Biochemist: The target is a PRC-barrel domain-containing protein from candidate phyla bacteria: MLKSITEIGNSRVIDFDDSRILGKVTNWIINPEQRKISAFLIKPTGLFKTTLAVSTMDVIEYGPKLIIVKNESALVAPQEVVHLPKLIRQRYKVLGNPVVTQANKKLGTVSELLFETIDSTIQRIYVEPNFLGALKQPDLIISADKIIQITPQKIVVQNDDYAWQPTKTTAIAAH

The starting nanobody, numbered sequentially along its chain, is: EVQLVESGGGVVQPGGSLRLSCVASRIDLRFRATAWYRQTPGNQRDWLATIFPRGLLKYADSVKGRFTVSRDNAKNTVYLQMNSLRPEDTALYYCRDLQYDYWGQGTLVTVSS

Predicted structure:
């Protein structure tokens, strides 16, 4: 099933075994080489709690603004997971990053990301193009197989004729 | 606003059965974790059972085998079927949406001779 990353933001984390609210998703961690969401960062319920992590492999179910794990043991300190602290420091945000082609043509910024819930792989990015006056244009939808590179600063995609209405055509103020 | 309304409470003899309903407005219970709780005077609310969005079920040990949760998506309603009721099941029964942590008003169940 495809899930929106922006919907997952601020999701509640609930355990299956005891139906307790464990905390909220505050961030997600991307592995750029695997093109996957590796973990969610969780603010636990309670005062002065340190940030914990849930591996996407330990998520039982995704709902609207909701993730379900088996129990509290799925929430671990980030340093207890090999490589997670390194991925966090590298800051592969993706959402809000510029998208460019291999020829450095600017397409816009990432407005949404869809991932597959079974294997946590990134499937699509939505790219918000430049403002087109009074006519709203849909986001560009770019399949993950057209992504060449994910960097902390930008997303590089294949050179292609992405479907986009020209500003002149859609912004004709004739009427 | 989200509203959850419980109904179906009443007075029943030991060994009897009741079916409680939780009807939701402004949310679709197909996509929610909905839980049942009960409370006796002066005590905390005790968790009884949960139905998860894809229909997985979890029961507290104290009611497993006697209580059953189900969902009717067409009526946007979650049910608690309570069988083999005992005097200690006397309580105010609540449904709860775990995602927004919203509670219904409760329905009273009394089990007595």
């Amino acid at each position: 099933m495809l899930k929106s990353i922006t919907e997952i933001g601020n999701s509640r984390v609930i355990d299956f075994d005891d139906s307790r609210i464990l905390g909220k998703v505050t961030n997600w961690i991307i592995n750029p080489e695997q093109r996957k969401i590796s973990a969610f960062l969780i603010k636990p319920t309670g005062l002065f709690k340190t940030t914990l992590a849930v591996s996407t492999m330990d998520v039982i179910e995704y709902g609207p603004k909701l993730i379900i794990v088996k129990n509290e043991s799925a929430l671990v300190a980030p340093q207890e997971v090999v490589h997670l602290p390194k991925l966090i420091r590298q800051r592969y945000k993706v959402l809000g990053n510029p998208v460019v082609t291999q020829a450095n043509k600017k397409l816009g910024t990432v407005s949404e990301l869809l991932f597959e819930t079974i294997d946590s792989t990134i499937q699509r990015i939505y790219v918000e193009p430049n403002f087109l006056g009074a006519l709203k244009q849909p986001d560009l939808i770019i399949s993950a197989d057209k992504i060449i590179q994910i960097t902390p600063q930008k997303i590089v995609v294949q050179n292609d004729d992405y479907a986009w209405q020209p500003t002149k055509t859609t912004a004709i103020a004739a009427h | 606003e989200v509203q959850l309304v419980e109904s179906g409470g009443g007075v029943v003899q030991p060994g009897g059965s009741l079916r409680l309903s939780c009807v939701a407005s402004r949310i679709d219970l197909r996509f929610r974790a909905t839980a049942w709780y009960r409370q006796t005077p002066g005590n905390q609310r005790d968790w009884l059972a949960t139905i998860f969005p894809r229909g997985l079920l979890k029961y507290a040990d104290s009611v497993k085998g006697r209580f059953t949760v189900s969902r009717d998506n067409a009526k946007n309603t979650v049910y608690l079927q309570m069988n083999s009721l005992r005097p200690e099941d006397t309580a105010l029964y609540y449904c709860r949406d775990l995602q927004y942590d919203y509670w219904g008003q409760g329905t009273l169940v009394t089990v007595s001779s």

All structures and binding effects here are computed predictions, not measurements.

Give me a call on the binder mutation K58Y: keep, cut, or indifferent?

Structural biologist: Cut; predicted binding worsens sharply. K58, in CDR2, lies against target F16 and forms a salt bridge with target D17. With tyrosine, the binder has no reliable placement. Losing the positive charge opposite that aspartate is a likely cause, though the bulky ring may also matter.

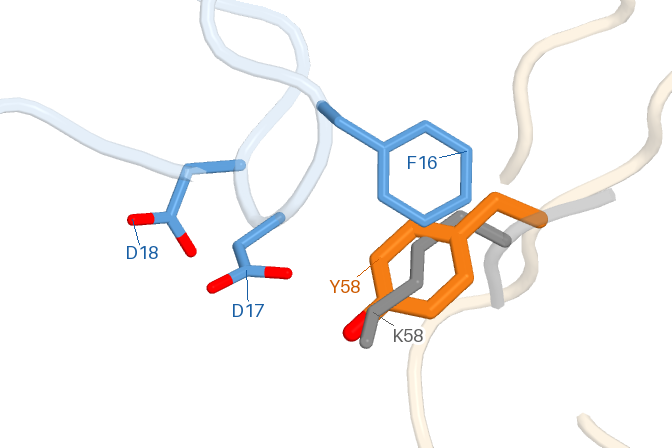
K58Y beside target F16, D17 and D18, with the old side chain gray, the new one orange and target residues blue. Only one of the repeated predictions is pictured each time, with dashes for its possible hydrogen bonds; a bond that most other predictions lack is treated as absent in the text.

Biochemist: Is the P53V variant a stronger binder?

Structural biologist: No, it's predicted to be weaker. This CDR2 proline rests on target E61 and L66, while the valine variant docks too uncertainly to assign contacts. Proline restricts the backbone, so it may hold the loop in a useful shape.

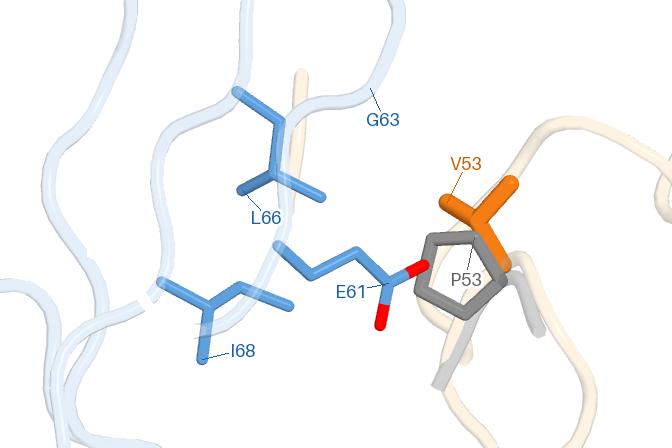
P53V with target E61, G63, L66 and I68.

Biochemist: What's the verdict on F52Y?

Structural biologist: Unfavourable, with much weaker predicted binding. F52 in CDR2 sits against target F16 and I68, a hydrophobic patch. Tyrosine adds only a hydroxyl, yet no convincing complex emerges, which suggests the patch tolerates extra length or polarity poorly.

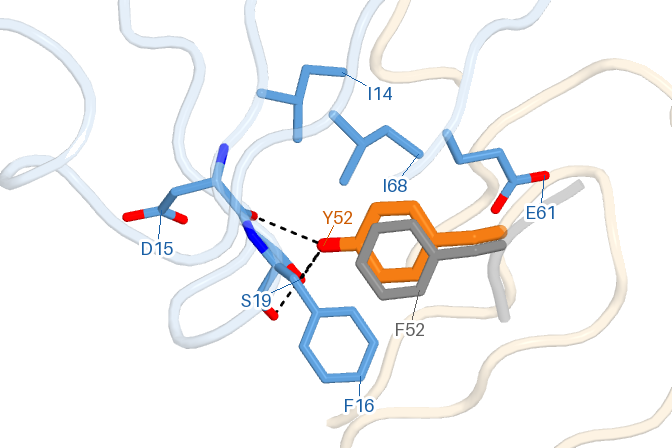
F52Y among target I14, F16, S19 and I68.

Biochemist: With Q99N in the binder, what outcome would you anticipate?

Structural biologist: A predicted improvement, making this the current lead. Q99 in CDR3 touches target K65 and hydrogen-bonds to the backbone of target P64, with a backbone hydrogen bond to target R12 too. The shorter asparagine keeps the P64 bond and exchanges the others for contact with target L66.

Elsewhere, binder W47 meets target D18 and binder D101 meets target R12. Binder T50 loses its packing against target S19, and binder R96 approaches the like-charged R12. The shorter amide may let the interface settle better overall.

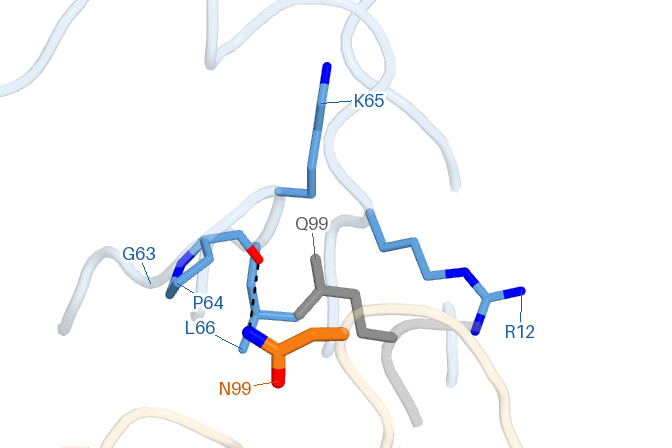
Q99N near target R12, P64, K65 and L66.

Biochemist: After adding P53H to that lead, does binding go down?

Structural biologist: Yes, it goes down in the prediction. Histidine keeps proline's contact with target E61 and adds a hydrogen bond to it. However, the backbone hydrogen bond between binder R54 and E61 disappears, as does the bond from binder W47 to target S19. The new interaction seems to come at the neighbours' expense.

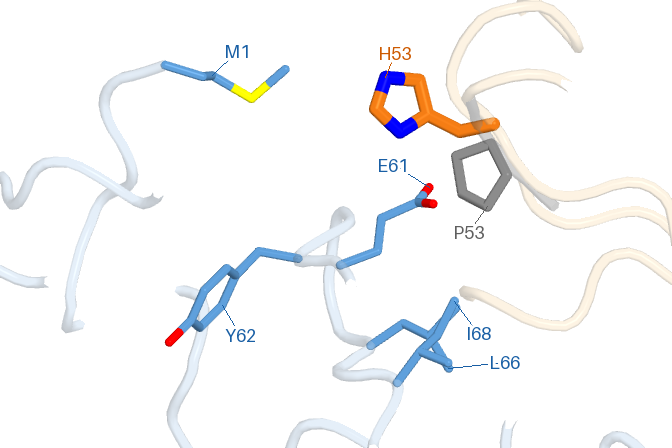
P53H alongside target E61, Y62, L66 and I68.

Biochemist: Claim: the R54L variant binds better than the current lead. Agree or disagree?

Structural biologist: Disagree; it's modelled as about equal, so arginine stays. Either residue at this CDR2 position leans on target E61 and makes a backbone hydrogen bond with it. That bond needs no particular side chain, and the arginine's charge appears to add little.

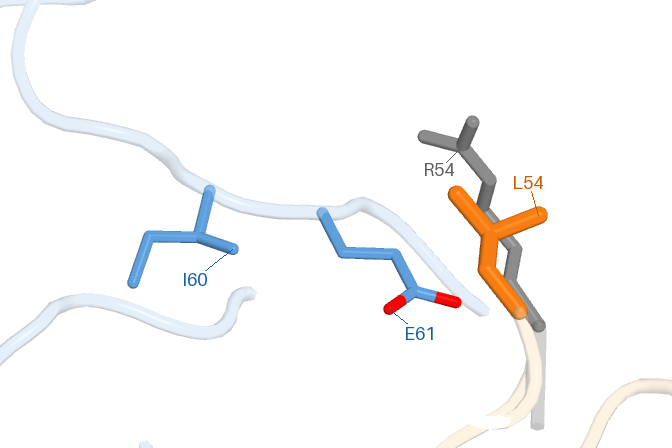
R54L next to target I60 and E61.

Biochemist: Your call on F31Y: keep, cut, or indifferent?

Structural biologist: Indifferent; predicted binding is flat, and the lead retains phenylalanine. F31 in CDR1 only grazes target P64. Tyrosine makes fuller contact, while binder W47 loses its hydrogen bond to target S19. These changes may cancel, or both may be minor.

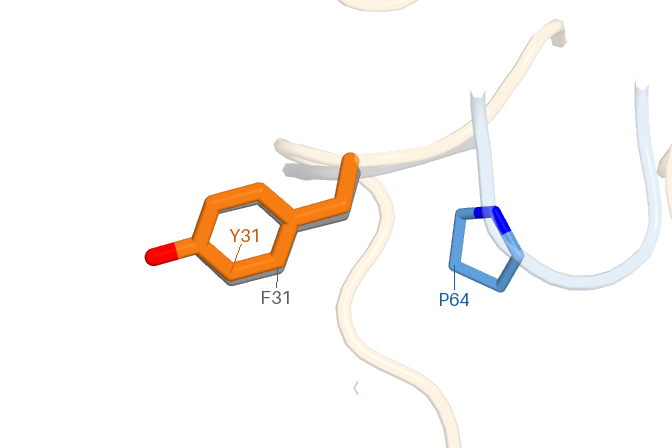
F31Y with target P64.

Biochemist: Does D101I make a stronger binder?

Structural biologist: No, it's expected to be far weaker. In the current lead, D101 in CDR3 lies against target R12 and forms a salt bridge with it. Isoleucine cannot pair with that charge, and the variant finds no dependable binding position. The aspartate may also offset repulsion between binder R96 and target R12.

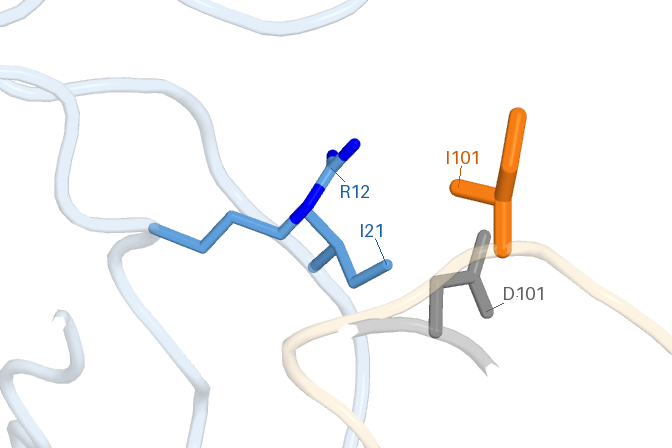
D101I beside target R12 and I21.

Biochemist: What's the verdict on F52M?

Structural biologist: Unfavourable; computed binding falls steeply. Methionine still touches target F16 and I68, and binder P53 even gains contact with I68, so the contacts alone don't explain it. Taken with the tyrosine round, I infer that this site prefers the shape of a plain, nonpolar aromatic ring.

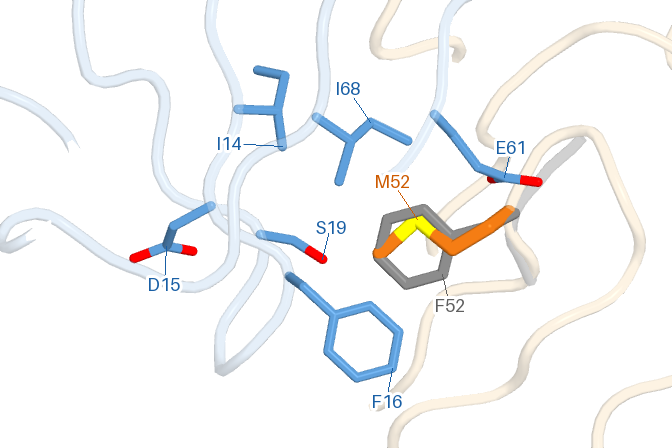
F52M among target I14, F16, S19 and I68.

Biochemist: What would you anticipate from D28T?

Structural biologist: An improvement in predicted binding, so it joins Q99N in the current lead. Neither aspartate nor threonine at this CDR1 position touches the target consistently. Binder P53 gains contact with target I68, but that also happens with F52M. An indirect effect through loop shape or charge is possible; the contacts leave it unexplained.

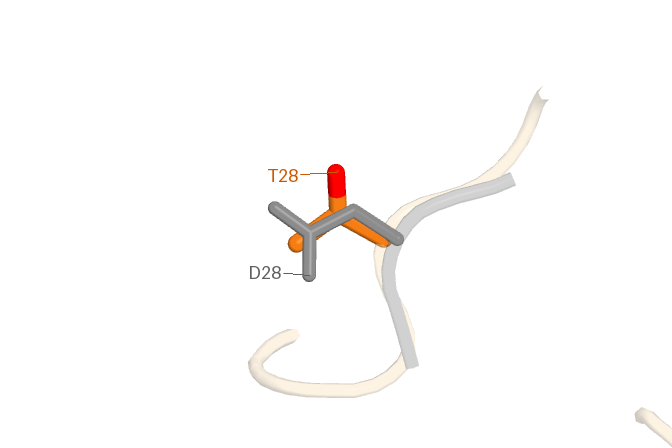
D28T, with no target residue close enough to be drawn.

Biochemist: After the L98D mutation, does binding go down?

Structural biologist: Yes, it's predicted to drop a long way. L98 in CDR3 covers target I14 and makes a backbone hydrogen bond with target R12. The aspartate variant yields no trustworthy arrangement. Burying a charge against isoleucine is probably costly, because the carboxylate gives up water without gaining a partner there.

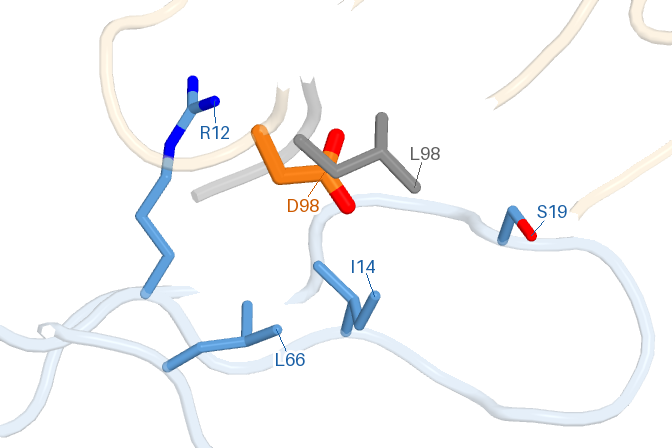
L98D laid onto the earlier design's pose, with target R12, I14, S19 and L66.

Biochemist: Claim: L56Y gives a better binder than the current lead. Agree or disagree?

Structural biologist: Disagree; it's predicted to bind worse. Both leucine and tyrosine at this CDR2 position rest against target F16, so the larger ring gains no new partner. Binder W47 loses its hydrogen bond to target S19, but F31Y loses that without a net penalty. Leucine may simply fit better.

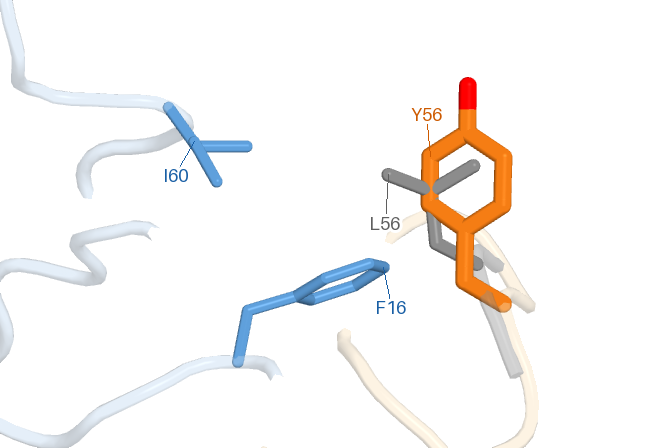
L56Y near target F16 and I60.

Biochemist: Keep, cut, or indifferent on L98F?

Structural biologist: Cut; modelled binding worsens. Phenylalanine preserves leucine's backbone hydrogen bond with target R12 and its contact with target I14, and also reaches target S19 and I21. Binder K58 is no longer close to the like-charged target K70, either. Those changes look helpful and don't account for the decline. Perhaps the ring is too bulky or rigid for this spot.

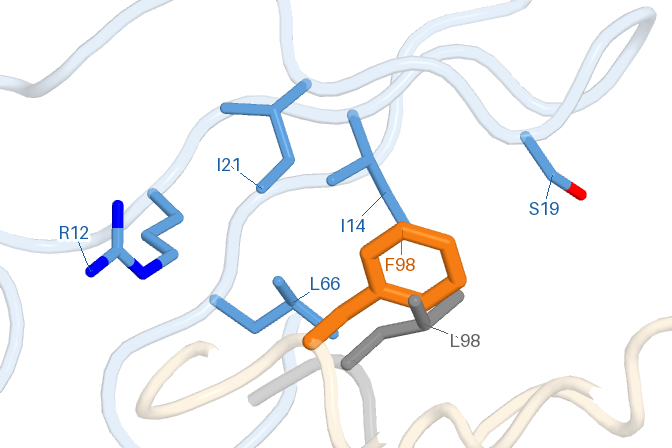
L98F with target R12, I14, S19 and I21.

Biochemist: Is the Y100E variant a stronger binder?

Structural biologist: Yes, it's predicted to be stronger, and it becomes the current lead. Y100 in CDR3 lies along target K65. Glutamate keeps that contact and adds a salt bridge to the lysine, while binder R32 comes to rest on target P64. Pairing the charges is the likeliest source of the gain.

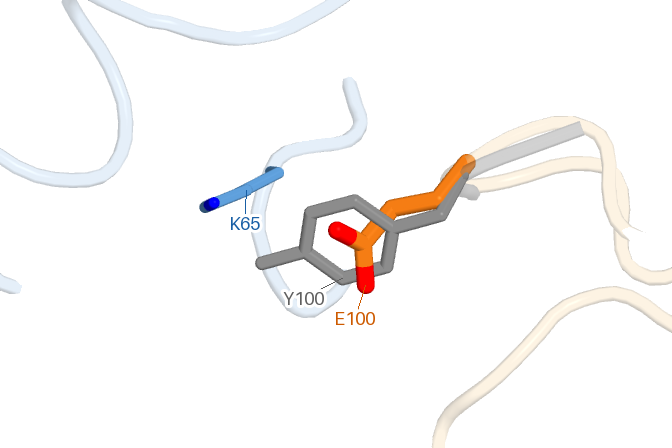
Y100E beside target K65.

Biochemist: What's the verdict on T50V?

Structural biologist: Unfavourable, with far weaker predicted binding, so threonine stays. T50 in CDR2 hydrogen-bonds to target S19. Valine is similar in size but has no hydroxyl, and only brushes that serine. Binder R32 also loses contact with target P64, and binder P53 with target I68. That suggests the hydrogen bond helps position the wider binding face.

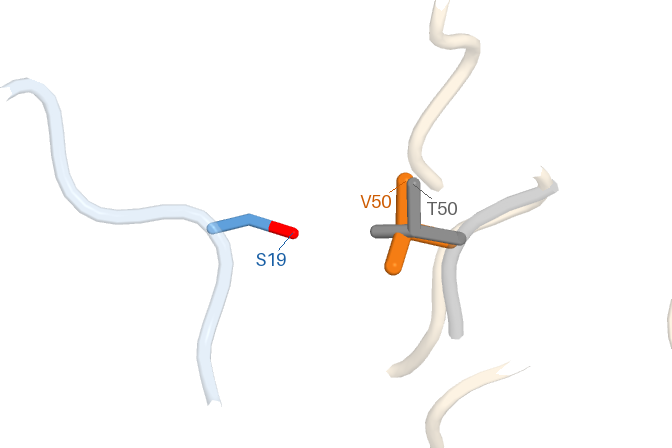
T50V next to target S19.

Biochemist: Which design comes out best overall?

Structural biologist: The one carrying D28T/Q99N/Y100E. It's predicted to bind far better than the starting nanobody, and its interface is modelled with confidence.

Its sequence is: EVQLVESGGGVVQPGGSLRLSCVASRITLRFRATAWYRQTPGNQRDWLATIFPRGLLKYADSVKGRFTVSRDNAKNTVYLQMNSLRPEDTALYYCRDLNEDYWGQGTLVTVSS

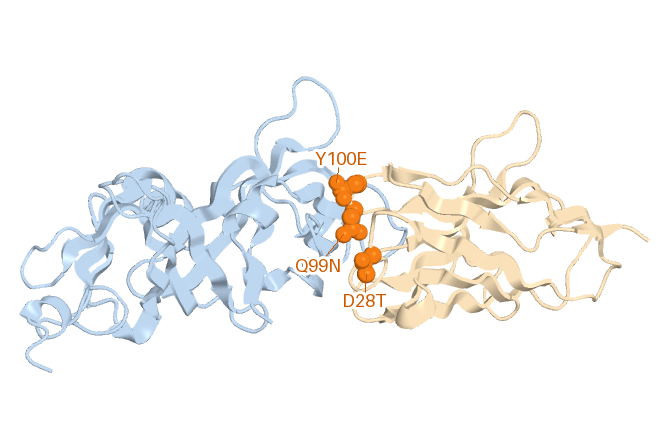
The whole final complex, with the target pale blue, the binder pale orange and the D28T/Q99N/Y100E side chains as orange spheres.

Biochemist: What does this target want from a binder?

Structural biologist: The predictions favour closely fitted hydrophobic contacts from CDR2 and CDR3, supported by matched charges. For the hydrophobic part, that means binder F52 against target F16 and I68, binder L56 against target F16, and binder L98 over target I14. Proline is preferred to valine or histidine at binder position 53.

For the charges, they favour lysine at binder position 58 facing target D17, and acidic residues at binder positions 100 and 101 facing target K65 and R12, respectively. Small polar side chains also suit this surface: the hydroxyl of binder T50 for target S19, and the short amide of binder N99 for the backbone of target P64. Threonine is preferred to aspartate at binder position 28 for unclear reasons, while positions 31 and 54 tolerate tyrosine and leucine, respectively.

The predictions argue against removing those salt bridges or the T50 hydroxyl, replacing the plain ring at binder position 52, putting an acid at 98, or swapping the leucines at 56 and 98 for aromatics. A side chain that touches more of this target doesn't necessarily improve predicted binding.